# Substitutions in a nanobody against a Marinococcus serine protease

The target is a serine protease from Marinococcus: MRRDEGNDEHVEGEPEPEDFEPGPPRPSKNKRRGLFRAVAVLMTGMLIFQSAYYLIDTFRLDTWSFLTASYQLSKQEDVQQWQQAVTKIRATENGETSFGTGFFVEGPDAFITNYHVVERADSVAVETEEGDLAEGTVEAVDEQADLAVVMLKEKWEGGITLAKTSASAGSDVIVIGNPLGFSDVANRGSIVETEKGRLVLDAPVFNGSSGSPAITAAGKVTGVVFASSTEENGRYGLAVPVERVHELINETENK

The starting nanobody, numbered sequentially along its chain: QVQLVESGGGLVQAGGSLRLSCAASESIFSSSDMGWFRQAPGPEREFVATILWSGGLTYYRNSVKGRFTISRDNAKNTVYLQMNNMKPEDTAVYYCAALDGLSFRYPSNYAYWGQGTQVTVSS

Computed backbone of the complex, before any changes:
């Protein structure tokens, strides 16, 4: 390490008295070494702090707020009953598995999810509370509304009641699903508009929320989530109005 | 009748950018959600992006999120698809389309289609 060898356009000539630059006094080697160490520690500390700040600000604080709000909702007995009817659905195509959310309807022995969750599946199954898989068959689909009815081979206890008609813009809802790999996450939201026969929700919905029910304060499903925006952490979703769920179930009952 | 016209396709190197444009008739543009689909060699058109008629909310195919941006210019009745950090798998004919249905995911829900514009990404 030393430049010295020899060297640069000017560095070649080795030492002549006039080549000694009478510059300002330089710090001693020990002082320069301490300064470099102090700067390195400060820069390392700033990088660590900056990295931690971005992680807390961007990823962890938003996630904790989301989970904390869901936990508070899950203390309500009505929400707990609805959460029991919502589960993950697994759709397997040629050994590859994709996941979505779906729910059991009170009354009919039917499981509702989105068509895009099951459209290519060789087999479908829903997760039980114990972590086992209950096999199902896609009985009917509505590509226009992105809906599917799955019938399980085994009876499921319970379900959520469907509203007769979808709720209006301004209505509060609870969305229950399995976003980001979490299970049975309940979140508050609202219907912000009805547009072209679908609901626009202001609710935290993310990947894995496809098929989630939007439930009114009266405990009735008003819509089924089929799309979410990840650009704003899934703040806005689209849902199919419950009328289309009724139409699809009626088709299966008339067969 | 031609009601949607795409432009801006071409050849781009991997990592490059292109912007597609879709000029729509006023009647379609003012009342429809607008989307982009693409078709690689094969039978199926796949969803790329949509922009809602009334709120400007956007939805994307997962493989293009963060790389592609759909936008609209109401003064020009035009929808854009800005494609950045392009990959060879983005090579396809890109179609602009107007939604007539609830879900934006399926081509069968779209009533109007452009002629398509070829996009080729060289490695």
């Amino acid at each position: 390490m030393r430049r010295d060898e020899g060297n640069d356009e000017h560095v070649e000539g080795e030492p002549e008295p006039e080549d000694f630059e009478p510059g300002p006094p330089r710090p001693s080697k020990n002082k320069r070494r301490g300064l470099f160490r102090a700067v390195a520690v400060l820069m390392t500390g700033m990088l660590i702090f900056q990295s931690a700040y971005y992680l807390i600000d961007t990823f962890r604080l938003d996630t904790w707020s989301f989970l904390t709000a869901s936990y508070q909702l899950s203390k309500q007995e009505d929400v707990q009953q609805w959460q029991q009817a919502v589960t993950k659905i697994r759709a397997t195509e040629n050994g590859e598995t994709s996941f979505g959310t779906g729910f059991f309807v009170e009354g009919p022995d039917a499981f509702i999810t989105n068509y895009h969750v099951v459209e290519r599946a060789d087999s479908v199954a829903v997760e039980t509370e114990e972590g086992d898989l209950a096999e199902g068959t896609v009985e009917a689909v509505d590509e226009q509304a992105d809906l599917a009815v799955v019938m399980l081979k085994e009876k499921w206890e319970g379900g959520i009641t469907l509203a007769k008609t979808s709720a209006s813009a301004g209505s509060d809802v609870i969305v229950i699903g399995n976003p980001l790999g979490f299970s049975d996450v309940a979140n508050r939201g609202s219907i912000v508009e009805t547009e072209k026969g679908r609901l626009v929700l202001d609710a935290p919905v993310f990947n894995g929320s496809s098929g989630s029910p939007a439930i009114t304060a009266a405990g009735k499903v008003t819509g089924v989530v089929f799309a979410s925006s990840t650009e704003e952490n899934g703040r806005y979703g689209l849902a199919v109005p419950v009328e289309r769920v009724h139409e699809l179930i009626n088709e299966t009952e008339n067969k | 009748q031609v009601q949607l016209v795409e432009s801006g396709g071409g050849l781009v190197q991997a990592g490059g950018s292109l912007r597609l444009s879709c000029a729509a008739s006023e009647s379609i543009f003012s009342s429809s959600d607008m989307g982009w689909f693409r078709q690689a060699p094969g039978p199926e058109r796949e969803f790329v992006a949509t922009i809602l008629w009334s709120g400007g909310l956007t939805y994307y195919r997962n493989s293009v999120k963060g790389r592609f941006t759909i936008s609209r210019d109401n003064a020009k009745n035009t929808v854009y698809l800005q494609m950045n950090n392009m990959k060879p798998e983005d090579t396809a004919v890109y179609y602009c389309a107007a939604l007539d249905g609830l879900s934006f995911r399926y081509p069968s829900n779209y009533a109007y289609w452009g002629q398509g514009t070829q996009v080729t990404v060289s490695s």

All structures and effects on binding here are computed predictions, not measurements.

## CDR2 and CDR3 contacts

Would S54R+D100H be considered an affinity-maturing change? No, it erodes predicted affinity. In CDR2, S54 hydrogen-bonds to the target's E193 and E195, whereas arginine only grazes them despite its complementary charge. In CDR3, D100 brushes the target's Q144, and histidine finds no lasting partner. The lost hydrogen bonds may matter, but this round cannot separate the two substitutions.

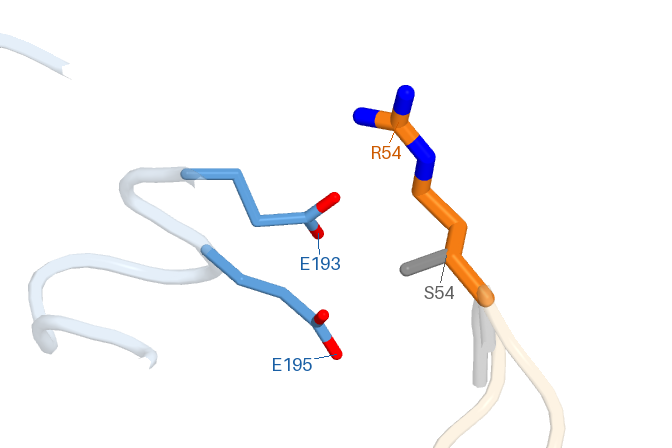
S54R beside the target's E193 and E195, with the old side chain gray, the new one orange and target residues blue. In every panel, a dashed line is a polar contact in that particular model; a bond that most other predictions lack is treated as absent in the text.

Does L102Y+R105K reduce the binder's affinity for the target? Yes, the predicted loss is large. In the parent sequence, CDR3's L102 lies against the target's A145, G197, R198 and R244. R105 hydrogen-bonds to the target's H116 and F226 backbone and forms a salt bridge with D146. Lysine keeps the charge but offers fewer hydrogen bonds, and tyrosine adds bulk. The variant cannot be placed reliably, so its contacts are unknown.

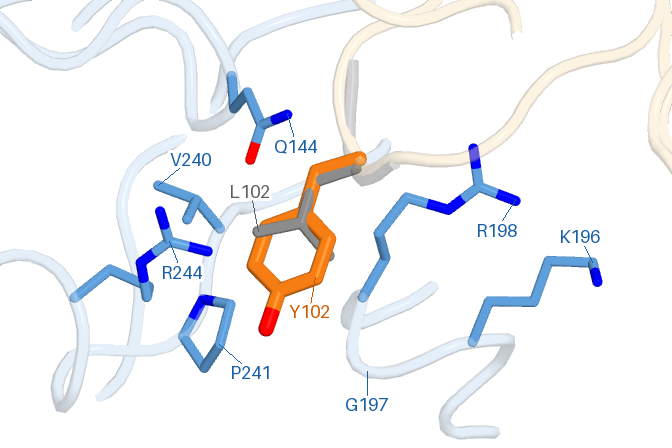
L102Y among target residues including G197, R198, P241 and R244.

Is binding preserved in the R105Y variant? Yes, predicted binding is essentially preserved. Tyrosine gives up the salt bridge but still rests on the target's H116 and hydrogen-bonds to the F226 backbone. The binder's Y106 meanwhile trades its hydrogen bond to the target's E119 for one to D146, which may compensate. A positive charge at 105 thus seems dispensable. With no gain, R105 stays.

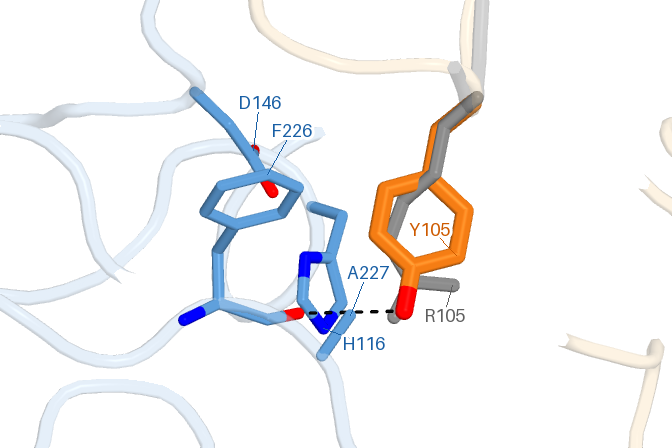
R105Y with the target's H116, D146, F226 and A227.

Does F104W favour or disfavour binding? It disfavours modelled binding. CDR3's F104 sits against the target's F226, A227 and L238, a hydrophobic patch suited to a phenyl ring. Tryptophan retains only A227, and the binder's L57, K65 and S103 lose packing too, although L102 and N109 gain hydrogen bonds. The larger ring probably fits poorly and shifts the binder.

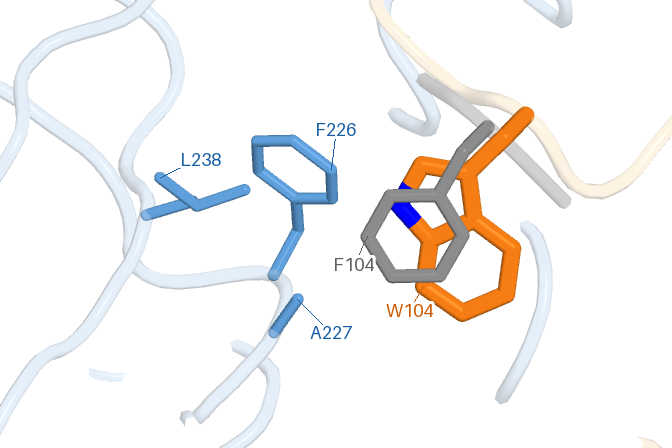
F104W with the target's F226, A227 and L238.

What does L52T+S103R do to affinity? It lowers predicted affinity sharply. CDR2's L52 only skims the target's R198 and L238, while CDR3's S103 touches the target's F226 and forms a backbone-to-backbone hydrogen bond with Q144. Arginine may be too large for that spot, but the variant has no dependable modelled position, and either substitution could be responsible.

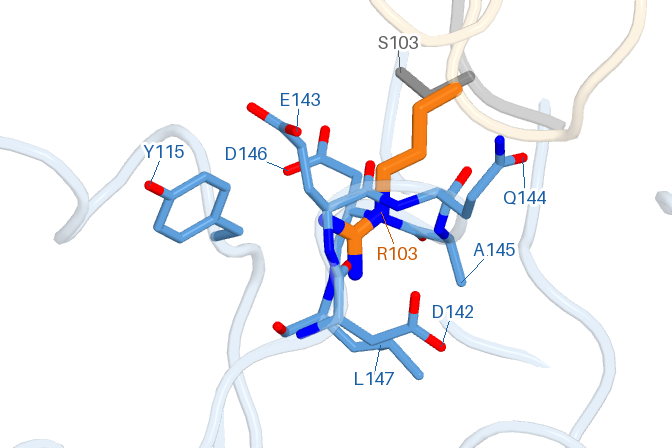
S103R laid onto the parent's pose, near target residues including E143, Q144, A145 and D146.

Would L52N+D100Y count as affinity-maturing? No, predicted affinity erodes severely. The binder's N52 grazes the target's E195 instead of R198 and L238, and Y100 holds no steady contact. Such marginal contacts do not explain the drop. The original residues may help shape the binder's loops.

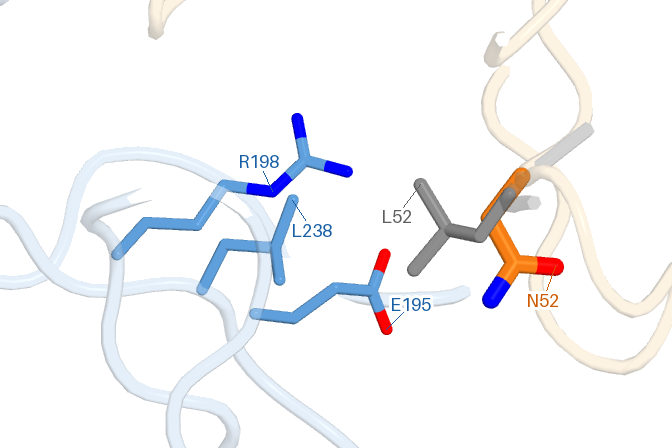
L52N with the target's E195, R198 and L238.

Does L57I+F104V reduce affinity? Yes, it greatly reduces computed affinity. CDR2's L57 leans on the target's Y236, and F104 covers the hydrophobic patch. Isoleucine branches closer to the backbone than leucine, and valine has much less reach than phenylalanine, so either could spoil the fit. No trustworthy arrangement of the complex emerges to distinguish them.

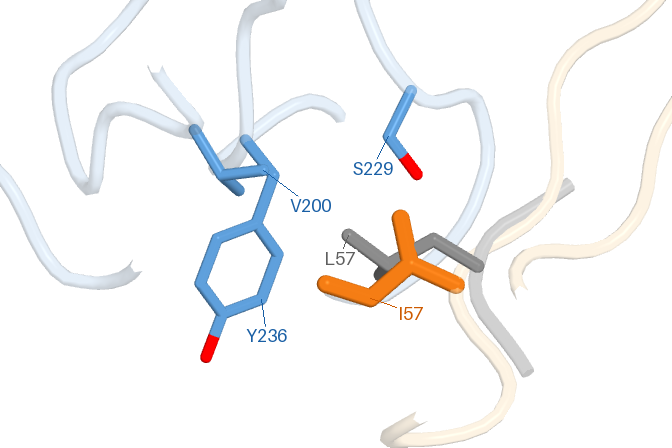
L57I with the target's V200, S229 and Y236.

## CDR3 against the target's Q144, D146 and their neighbours

Is binding preserved in the R105N variant? No, predicted binding is much reduced. Asparagine scarcely reaches the target's H116 and D146, and the hydrogen bond to the F226 backbone disappears. Since uncharged tyrosine is tolerated here, the likely problem is that asparagine is too short to engage H116 and F226.

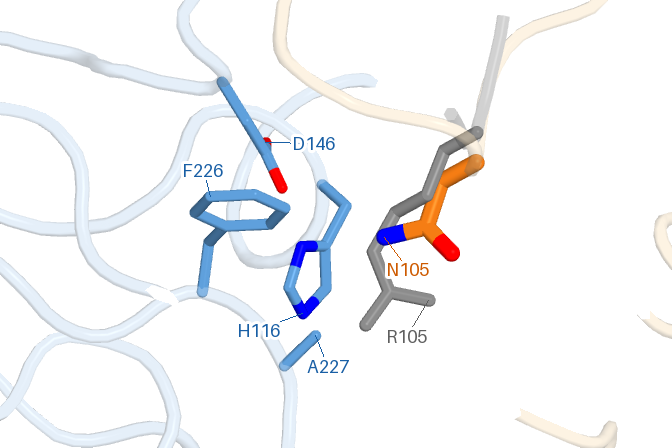
R105N with the target's H116, D146, F226 and A227.

Does S103G+S108A favour or disfavour binding? It disfavours predicted binding. G103 keeps the backbone hydrogen bond to the target's Q144 but no longer touches F226. Further along CDR3, A108 lacks the hydroxyl that bonds to the target's E143. Each substitution removes a contact, so either may contribute.

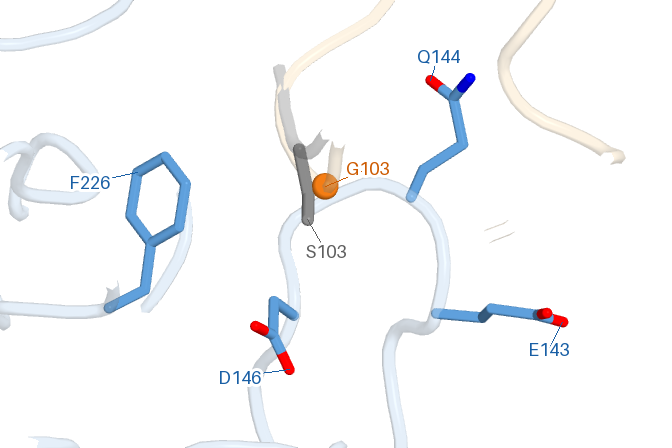
S103G with the target's E143, Q144, D146 and F226.

What does L102Y alone do to affinity? It lowers modelled affinity. Tyrosine keeps leucine's contacts and adds the target's Q144 and P241, so the contacts do not explain the loss, though the ring may crowd the site. The drop is smaller than with L102Y+R105K, suggesting that the lysine adds harm in that pair.

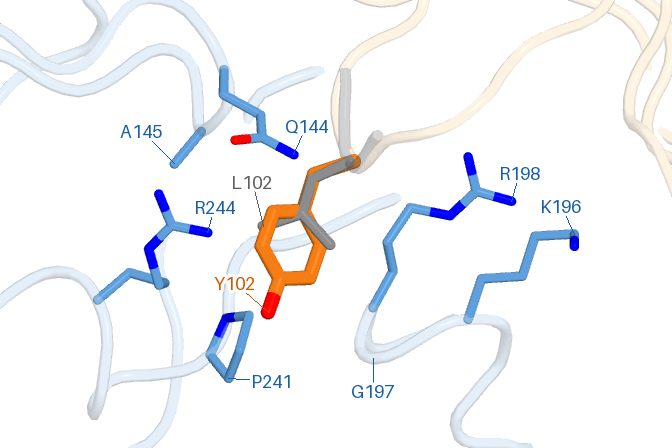
L102Y with target residues including Q144, A145, R198, P241 and R244.

Would S103T be considered affinity-maturing? Yes, it matures predicted affinity. Threonine hydrogen-bonds to the backbone of the target's Q144, keeps F226 and adds packing against A145 and D146. Its extra methyl group plausibly fills spare room while the hydroxyl is retained. The binder's L102 loses A145, but D33, L52 and Y106 gain packing on the target's K196, L238 and H116, respectively. S103T joins the parent sequence.

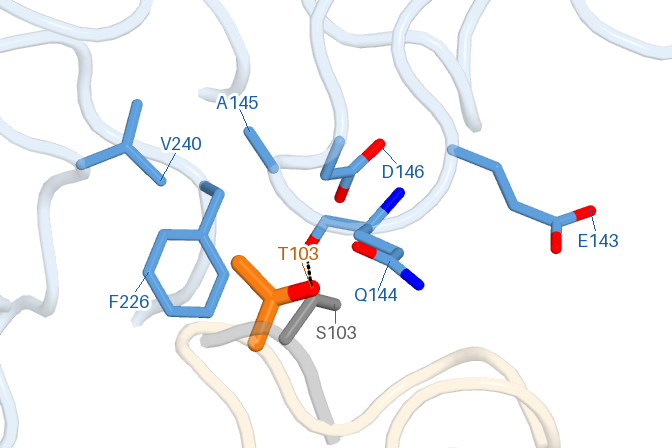
S103T with target residues including Q144, A145, D146 and F226.

## The loops around the target's E195 to R198

Does S54K+L102I reduce the affinity of this new parent? No, it raises the predicted affinity. K54 replaces serine's hydrogen bonds to the target's E193 and E195 with a salt bridge to E195. I102 keeps the target's G197 and R244, regains A145 and gives up R198 and P241. The binder's D33, W53 and T58 each lose a contact. The charge pairing, the reshaped aliphatic side chain or both may account for the gain. Both substitutions are carried forward.

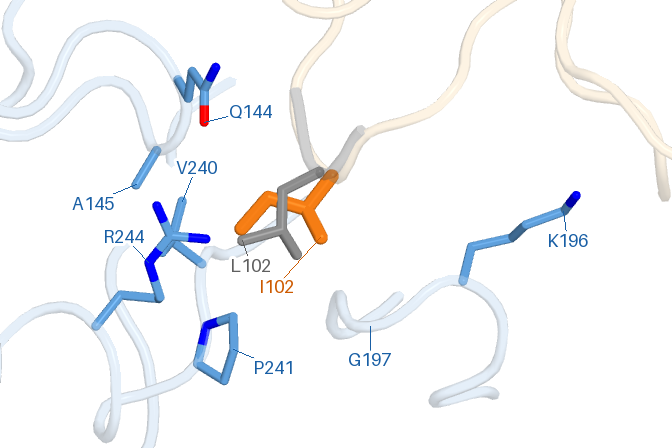
L102I with target residues including A145, G197, P241 and R244.

## The flanks of CDR3 and the base of CDR2

Is binding preserved in the Y106I variant? No, it is predicted to fall steeply. CDR3's Y106 spreads across the target's Y115, H116, E119 and E143 and hydrogen-bonds to E119. Isoleucine keeps only Y115 and E143, and the binder's S108 loses its hydrogen bond to E143. This polar surface appears to suit a broad ring with a hydroxyl.

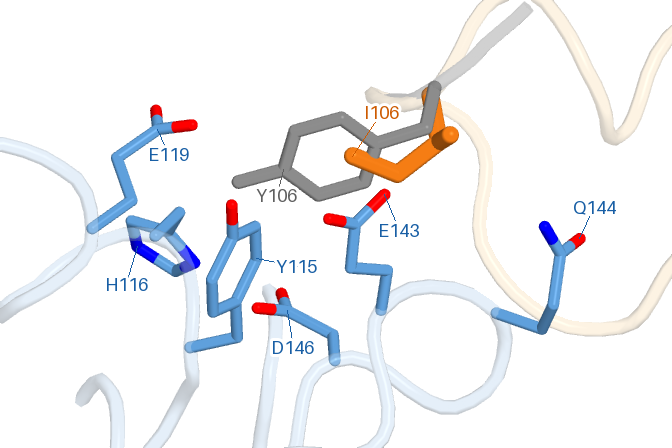
Y106I with target residues including Y115, H116, E119 and E143.

Does G101T favour or disfavour binding? It disfavours computed binding. Both residues barely meet the target's K196 and R198, so local contacts offer no explanation. Elsewhere, the binder's W53 and T58 gain contacts, while framework E44 loses a salt bridge to the target's R120. Glycine may allow a CDR3 backbone shape that threonine resists.

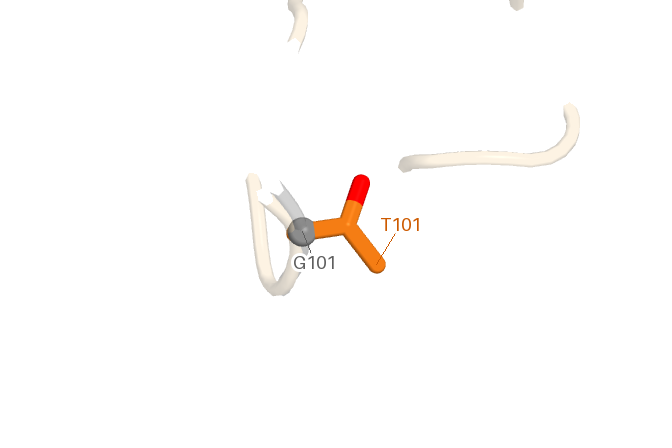
L-threonine replacing glycine in G101T, with no target residue close enough to be drawn.

What does L99Y do to affinity? Nothing meaningful, as predicted affinity holds steady. Leucine and tyrosine at this CDR3 position both just brush the target's R198, so the ring probably has little to engage. New contacts from the binder's L52 and S108 bring no net benefit, and L99 stays.

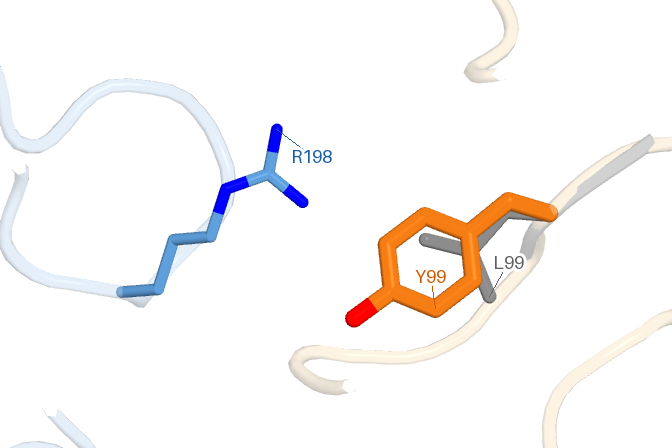
L99Y beside the target's R198.

Would L52G be considered affinity-maturing? No, it erodes predicted affinity heavily. In the parent sequence, L52 rests on the target's L238. Glycine loses that contact, and the binder's K54 loses its salt bridge to E195, although T58 gains packing on the target's E231. Leucine probably braces CDR2 as well as touching the target, which fits the large losses in the pairs containing L52T and L52N.

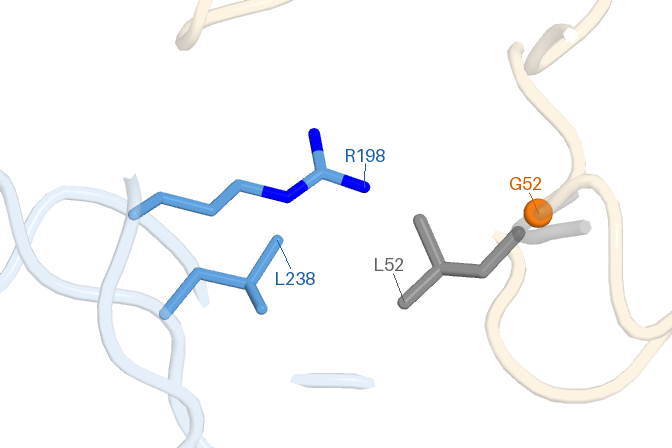
L52G with the target's R198 and L238.

## What the target wants

The best design carries S54K+L102I+S103T and is predicted to bind far better than the start, with a confidently modelled interface: QVQLVESGGGLVQAGGSLRLSCAASESIFSSSDMGWFRQAPGPEREFVATILWKGGLTYYRNSVKGRFTISRDNAKNTVYLQMNNMKPEDTAVYYCAALDGITFRYPSNYAYWGQGTQVTVSS

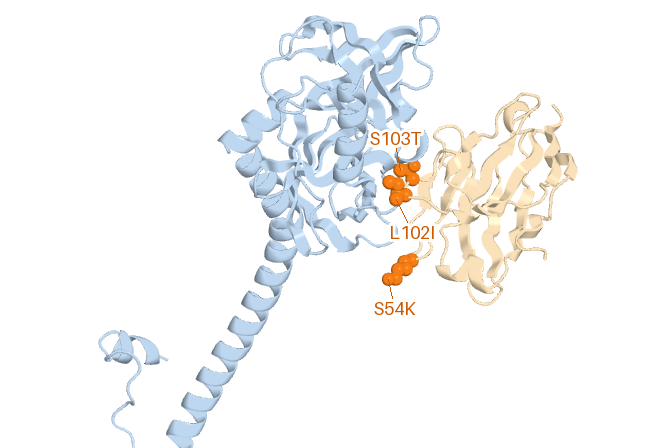
The whole final complex, with the target pale blue, the binder pale orange and side chains that differ from the start as orange spheres.

The predictions favour a closely fitted CDR3. They support glycine at 101, an aliphatic side chain at 102 against the target's A145, G197 and R244, and threonine at 103, the only substitution to give a gain alone. Position 104 suits phenylalanine on the target's F226, A227 and L238. Position 105 suits arginine or tyrosine, both able to reach the target's H116 and F226 backbone, and 106 suits tyrosine bonded to the target's E119.

In CDR2, the predictions favour leucine at 52 against the target's L238. Lysine at 54 pairs with the target's E195, though its benefit is seen only together with L102I. The binder's D33, W53 and Y59 also contribute contacts, but no round tests them.

The predictions argue against larger rings at 102 and 104, a short side chain at 105, replacing the ring at 106 with isoleucine, and removing the side chain at 52. An added contact or a complementary charge does not by itself ensure better predicted binding.